# Nanobody substitutions at the interface with a ribonuclease P protein

The target is the protein component of bacterial ribonuclease P.

Target sequence: MRLVASRRYPKRVRLCRRSEVARIFQHGSCKGLGLISIKYLISSCSESRFLVTVSKRAGNAPSRNRLKRLLREAIRHHQHQICQPVDVCFMITKKPQRPVEQTYIESSVHQAFQFLNAQTAED

Starting nanobody, numbered sequentially rather than by an antibody scheme: QVQLVESGGGLVQPGGSLRLSCAASGFTFSNYDMNWVRQPPGKGLEWVSDINPDGLYTTYADSVEGRFTIIRDNDKKMVYLQMTSLKTEDTAVYYCARGIAFYENDELHMGLDYEGQGTQVTVSS

Predicted starting complex, target first:
Amino acid sequence: MRLVASRRYPKRVRLCRRSEVARIFQHGSCKGLGLISIKYLISSCSESRFLVTVSKRAGNAPSRNRLKRLLREAIRHHQHQICQPVDVCFMITKKPQRPVEQTYIESSVHQAFQFLNAQTAED
Amino acid sequence: QVQLVESGGGLVQPGGSLRLSCAASGFTFSNYDMNWVRQPPGKGLEWVSDINPDGLYTTYADSVEGRFTIIRDNDKKMVYLQMTSLKTEDTAVYYCARGIAFYENDELHMGLDYEGQGTQVTVSS
């Protein structure tokens, strides 16, 4: 199994196909991480793939775009830690209760990858 | 096979308190956002509150914020709605619902899937 050890967010690590996204939402396992939730499946591919999505409930377009950017940056920083390929959708479905700081998003994504590693190791 | 069974409704005076319960079965409870929705007499459904799978992130409709608290217990597969400072406008049938996120046309959408009979809350002097 080959891991993509990169701190960049190239297109090959994005979930692009509708059928792949639909499969995650239909069959994936969920984990709540405060404001952020993930849905995930063990990937059938050699590389992990990620989708970032923020519901219109979470705010206006500038606010949602900022949250997406923070999530994508945090994923880029931590994705090299994944031991086994996963397909993951990072979601924000709720309006933040307080201003969202970059460090909060970074911590949440770090926790997400620690959780994912534990799930793939436990079998 | 999904079952959501609401209870704890009743008649209460304005300013009173009530705690609703929802027992869940037939699905992996810890995978889902859980919600309360309500249907006032002669009106459509209104969303009230939601809680994420780990129980640590909650949101509320403006009309109930500060008065209602949603709680979940994943070990017991239960959702609760603690209601305080009740108003006559809170009179409704309350339903527990699963949040079903789906992705369509590059947008995240939320559906609500409710299965039970609901529980009647009546706030009246």

All structures and changes in binding reported here are predicted by computation, not measured.

## The target's Cys30 strand and the binder's loops

Design 1 changes Asn31 to Phe and Pro53 to Leu, in the binder's first and second complementarity-determining regions (CDR1 and CDR2). It is predicted to far outperform the starting nanobody. Both old residues rest against target Cys30, and Asn31 also hydrogen-bonds to its backbone. Phe31 gives up that bond but covers target Ser29 and Cys30, while Leu53 extends along Cys30, Lys31 and Gly32.

Broader nonpolar coverage of this strand plausibly outweighs the loss of both the hydrogen bond and a salt bridge between binder Asp50 and target Arg57. This comparison cannot divide the credit between the substitutions. Both are carried forward into the working design.

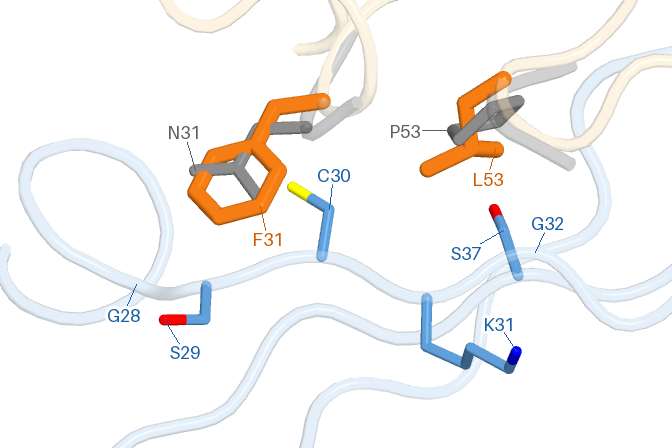
Binder Asn31 to Phe and Pro53 to Leu beside target Ser29 through Gly32, with old side chains gray, new ones orange and target residues blue. Throughout, dashed lines are the polar contacts of just the one model drawn; a bond that most other predictions lack is treated as absent in the text.

Design 2 changes Asn52 to Ser in CDR2 and Leu108 to Pro in CDR3. Its engagement with the target likely fades sharply. In the working design, Asn52 hydrogen-bonds to the backbone of target Gly34, and Leu108 nestles among target Phe25, Thr53, Val54, Ser55 and Met91. The variant cannot be placed reliably, so its contacts are unknown. Serine may be too short to keep the bond, and proline may distort CDR3.

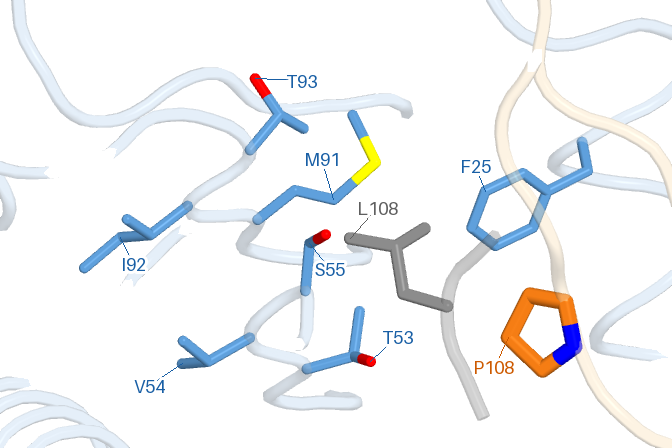
Binder Leu108 to Pro, overlaid on the working design's pose, near target Phe25, Thr53 and Met91.

Design 3 returns Phe31 to Asn and changes Met110 to Pro in CDR3. Together these greatly decrease the binder's predicted affinity. Asn31 reaches target Cys30 but not Ser29, and Pro110 meets target Ser55 where methionine lies against Arg57 and Thr93. Binder Leu53, Tyr57 and Leu108 also lose touch with target Cys30, Gln97 and Ser55, respectively. The scattered losses suggest a generally looser fit, to which either substitution could contribute.

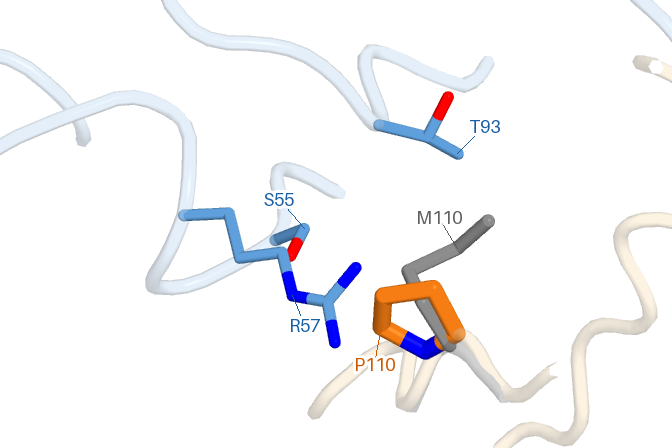
Binder Met110 to Pro with target Ser55, Arg57 and Thr93.

## Around target Thr93 and Lys94

Design 4 changes Asp50 to Asn at the base of CDR2. Modelled engagement of the target wanes steeply. Asp50 lies against target Lys94 and forms a salt bridge with it, whereas Asn50 only grazes the lysine and the binder shifts position. The two side chains are nearly the same size, so the missing negative charge is the likely cause.

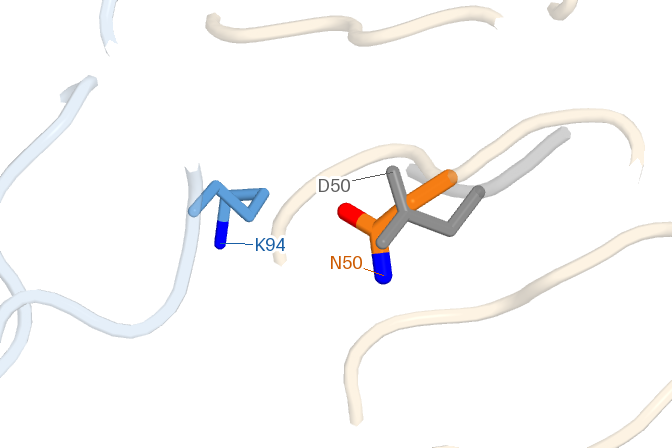
Binder Asp50 to Asn beside target Lys94.

Design 5 carries Met110 to Ile and is expected to bind about as well as the working design. Like methionine, isoleucine contacts target Arg57 and Thr93, which suggests that a branched hydrocarbon can stand in for the flexible, sulfur-containing chain. The working design keeps Met110.

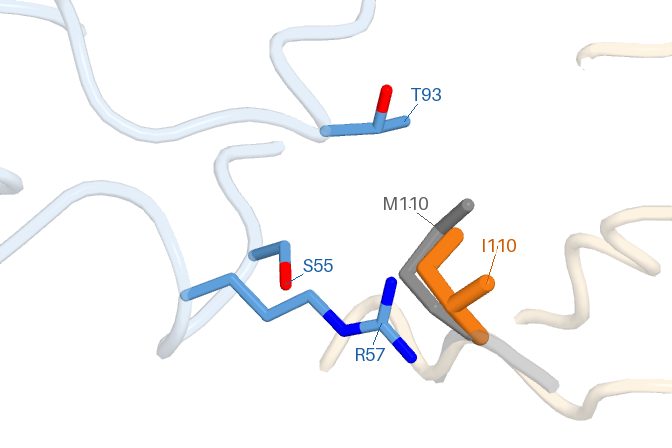
Binder Met110 to Ile with target Ser55, Arg57 and Thr93.

## CDR2 and the target's Gly34 and Gln97 loops

Design 6 changes Asn52 to Arg and Tyr57 to His, both in CDR2. It is predicted to fall far short of the working design. Tyr57 spans two target loops, touching Gly34, Leu35, Lys94 and Gln97 and hydrogen-bonding to the backbone of Lys95 and Gln97. No dependable arrangement emerges for the variant. Arginine may be too bulky where Asn52 bonds to target Gly34, and histidine may cover the loops less well.

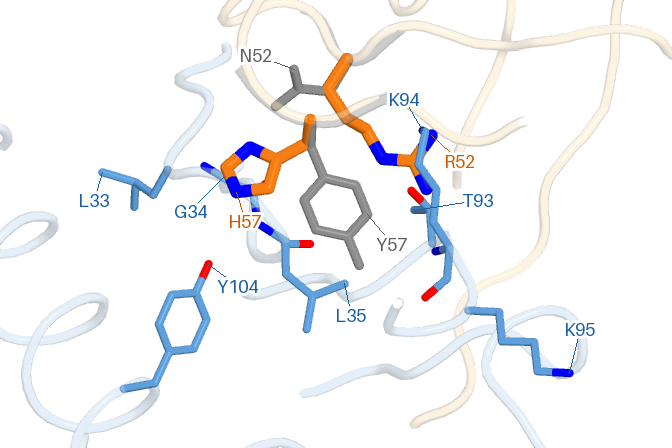
Binder Asn52 to Arg and Tyr57 to His, overlaid on the working design's pose, near target Gly34, Leu35, Lys94 and Lys95.

Design 7 pairs Leu53 to Ile with Tyr57 to His. Its predicted engagement fades markedly. Ile53 keeps target Cys30 and Gly32 but misses Lys31, perhaps because it branches closer to the backbone than leucine does. His57 retains most of tyrosine's partners but loses the contact with target Gly34 and the hydrogen bond to Gln97. Both substitutions thin the interface, so neither can be blamed alone.

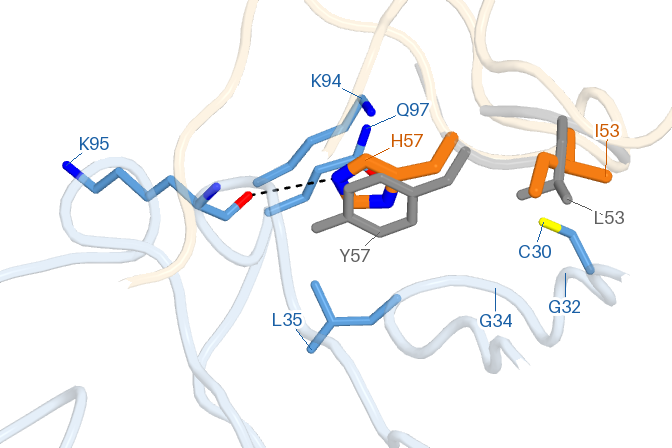
Binder Leu53 to Ile and Tyr57 to His with target Cys30, Gly32, Gly34, Lys94 and Gln97.

Design 8 changes Tyr57 to Phe and, in CDR3, Ala101 to Leu. The pair decreases the binder's computed affinity. Lacking the hydroxyl, Phe57 makes neither backbone hydrogen bond and touches only target Leu35 and Lys94. Ala101 merely brushes target Phe25 and Lys39, whereas Leu101 presses on both and reaches Met91 and Thr93.

Elsewhere, binder Asp50 regains its salt bridge to target Arg57, and binder Met110 loses target Thr93. The added contacts may fail to repay the lost hydrogen bonds, or the leucine may itself crowd the site.

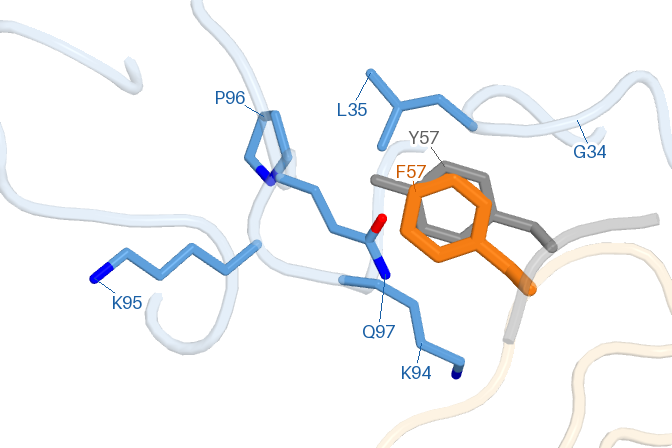
Binder Tyr57 to Phe with target Gly34, Leu35 and Lys94 through Gln97.

Design 9 combines Leu53 to Ile with Tyr57 to Val. Predicted engagement of the target wanes. Ile53 again misses target Lys31, and Val57 touches only target Gly34 and Lys94, with no hydrogen bonds. Valine probably lacks the reach to replace tyrosine. The contacts do not explain why the setback is smaller than with histidine in design 7.

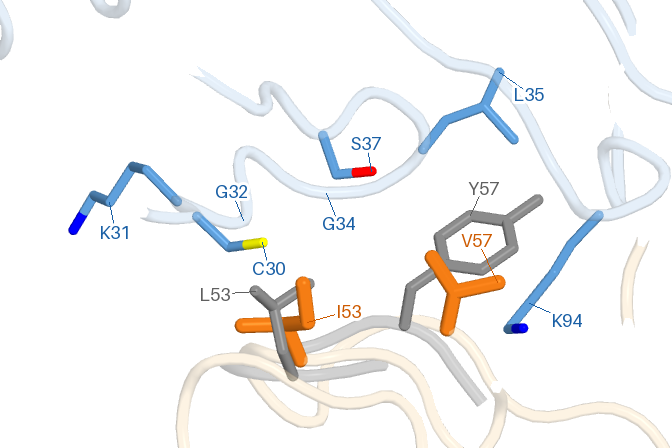
Binder Leu53 to Ile and Tyr57 to Val with target Cys30 through Gly32, Gly34 and Lys94.

## CDR3 and the surface around target Phe25

Design 10 carries Thr59 to Asn, at the end of CDR2, and Tyr103 to Asn, in CDR3. It is expected to be a much weaker binder than the working design. Thr59 rests on target Lys94, and the Tyr103 ring covers target Val21, Phe25, Leu51 and Thr53. The variant's placement is too uncertain to assign contacts. A small amide seems a poor match for that largely nonpolar patch, although the change at position 59 may also contribute.

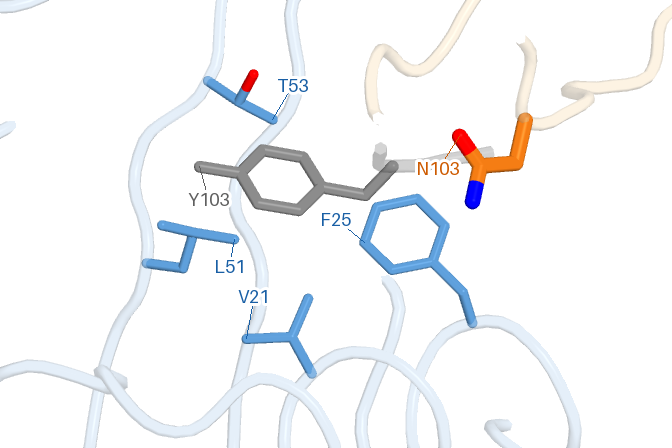
Binder Tyr103 to Asn, overlaid on the working design's pose, near target Val21, Phe25, Leu51 and Thr53.

Design 11 changes only Tyr103 to Ile and is predicted to underperform the working design. Ile103 keeps target Val21, Phe25 and Thr53 but no longer reaches Leu51. The binder shifts, bringing its Ala101 against target Phe25 and parting its Met110 from target Arg57. Nonpolar character alone appears insufficient here, and the ring's length and flat face probably matter.

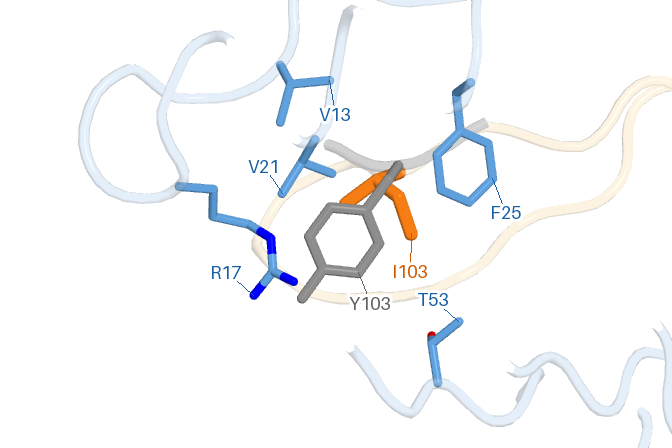
Binder Tyr103 to Ile, with the old binder overlaid on the new pose, near target Val21, Phe25 and Thr53.

Design 12 changes Asp33 to Pro in CDR1 and Leu108 to Asp in CDR3. Its modelled engagement fades severely, and no trustworthy complex is obtained. Proline cannot form the salt bridge that Asp33 makes with target Lys94. Aspartate at binder position 108 would bury a charge where leucine meets target Phe25 and Met91. Either change could account for the loss.

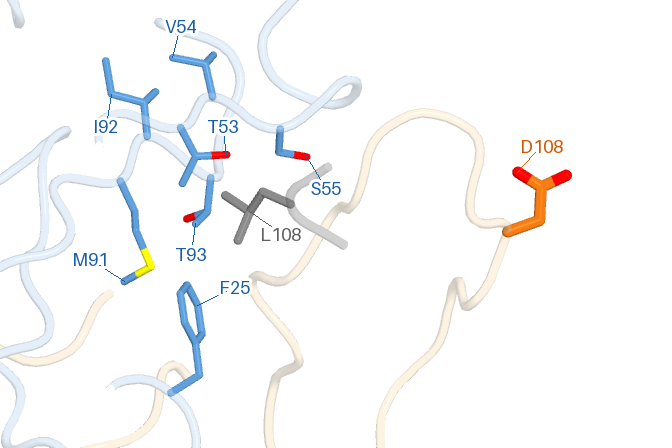
Binder Leu108 to Asp, overlaid on the working design's pose, near target Phe25, Val54 and Met91.

Design 13 changes Leu108 to Arg alone, which greatly decreases predicted affinity. The variant has no well-defined position on the target, and here one substitution is responsible. Leucine's site, lined by target Phe25, Met91 and Thr53 through Ser55, probably cannot accommodate a long, charged side chain.

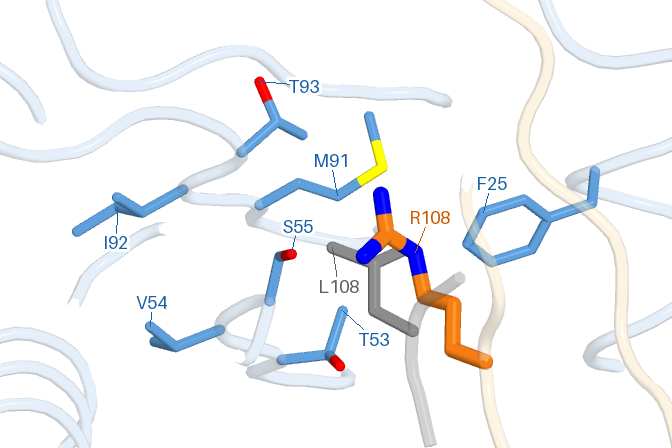
Binder Leu108 to Arg, overlaid on the working design's pose, near target Phe25, Ser55 and Met91.

Design 14 changes Leu108 to His. Computed engagement of the target wanes drastically, again leaving no reliable structure to inspect. Histidine is closer to leucine in size and often uncharged, but it is flat and polar. Taken with the proline, aspartate and arginine variants, this suggests that the site near target Phe25 prefers both leucine's shape and its nonpolar surface.

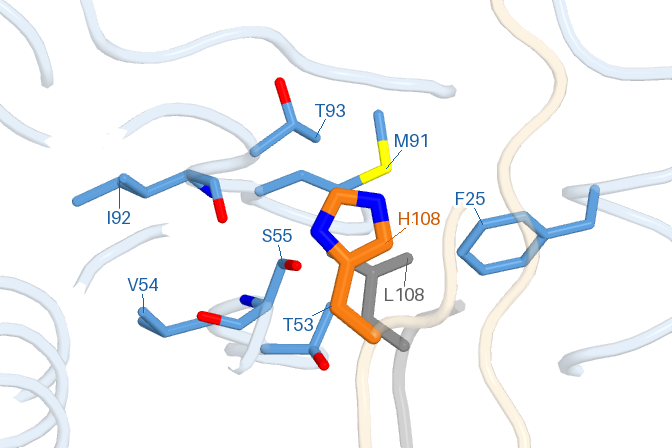
Binder Leu108 to His, overlaid on the working design's pose, near target Phe25, Thr53 and Met91.

## Contacts at target Thr93 and Gly32

Design 15 carries Met110 to Val and is expected to be a stronger binder than the working design. Val110 touches target Arg57 and Thr93, as methionine and isoleucine do, so the contacts do not explain the gain. The smaller side chain may simply fit with less strain. Val110 joins the working design.

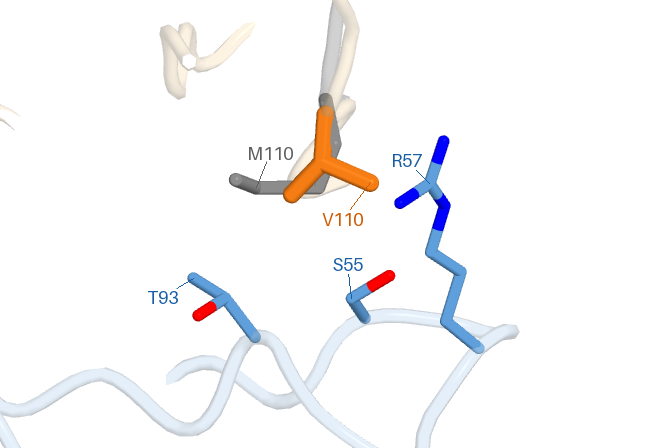
Binder Met110 to Val with target Ser55, Arg57 and Thr93.

Design 16 returns Leu53 to Pro and is predicted to underperform the updated working design by a wide margin. In that background Leu53 contacts target Lys31 and Gly32, whereas proline reaches only Gly32. Neighbouring binder Asp54 loses its hydrogen bonds to the backbone of target Leu33 and Gly34, and binder Tyr57 no longer rests against target Gln97. This single reversion isolates a contribution from Leu53, which probably both covers the strand and lets CDR2 settle against the target.

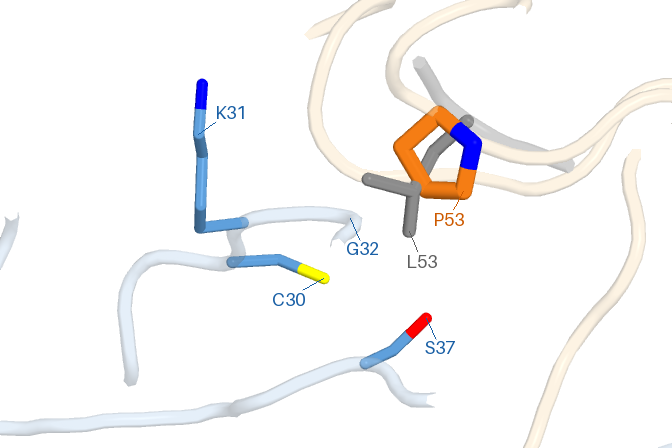
Binder Leu53 to Pro with target Cys30, Lys31, Gly32 and Ser37.

## The whole interface

Design 15 ranks highest overall. It differs from the start by Asn31 to Phe, Pro53 to Leu and Met110 to Val, and is predicted to bind far better, with a confidently modelled interface.

Final sequence: QVQLVESGGGLVQPGGSLRLSCAASGFTFSFYDMNWVRQPPGKGLEWVSDINLDGLYTTYADSVEGRFTIIRDNDKKMVYLQMTSLKTEDTAVYYCARGIAFYENDELHVGLDYEGQGTQVTVSS

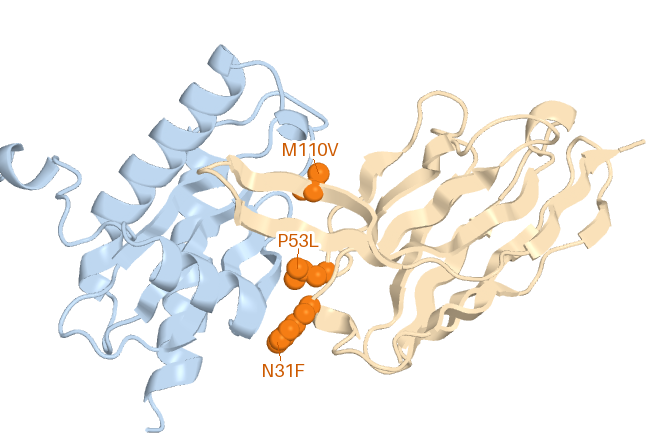
The final complex, with the target pale blue, the binder pale orange and the side chains that differ from the start as orange spheres.

The predictions favor a binder that covers the target's nonpolar surface around Phe25 with an aromatic Tyr103 and an aliphatic Leu108. They also favor acidic residues opposite the target's lysines: binder Asp33 and Asp50 pair with Lys94, and binder Glu107 with Lys56, although only Asp50 is tested alone.

Along the target's Ser29 to Gly32 strand, binder Leu53 is preferred, accompanied by Phe31, whose separate contribution is unresolved. Binder Asn52, Asp54 and Tyr57 supply hydrogen bonds to the backbone of target loops, with tyrosine's ring and hydroxyl apparently suited to bridging two of them. At binder position 110, compact valine ranks above methionine and isoleucine.

The predictions argue against removing the charge at binder position 50, placing proline at 53, trading the ring at 103 for a smaller side chain, or putting a charged or polar residue at 108. Designs that replace Asn52 or Tyr57, or put proline at 33, 108 or 110, are also disfavored, though each carries a second substitution that may share the responsibility.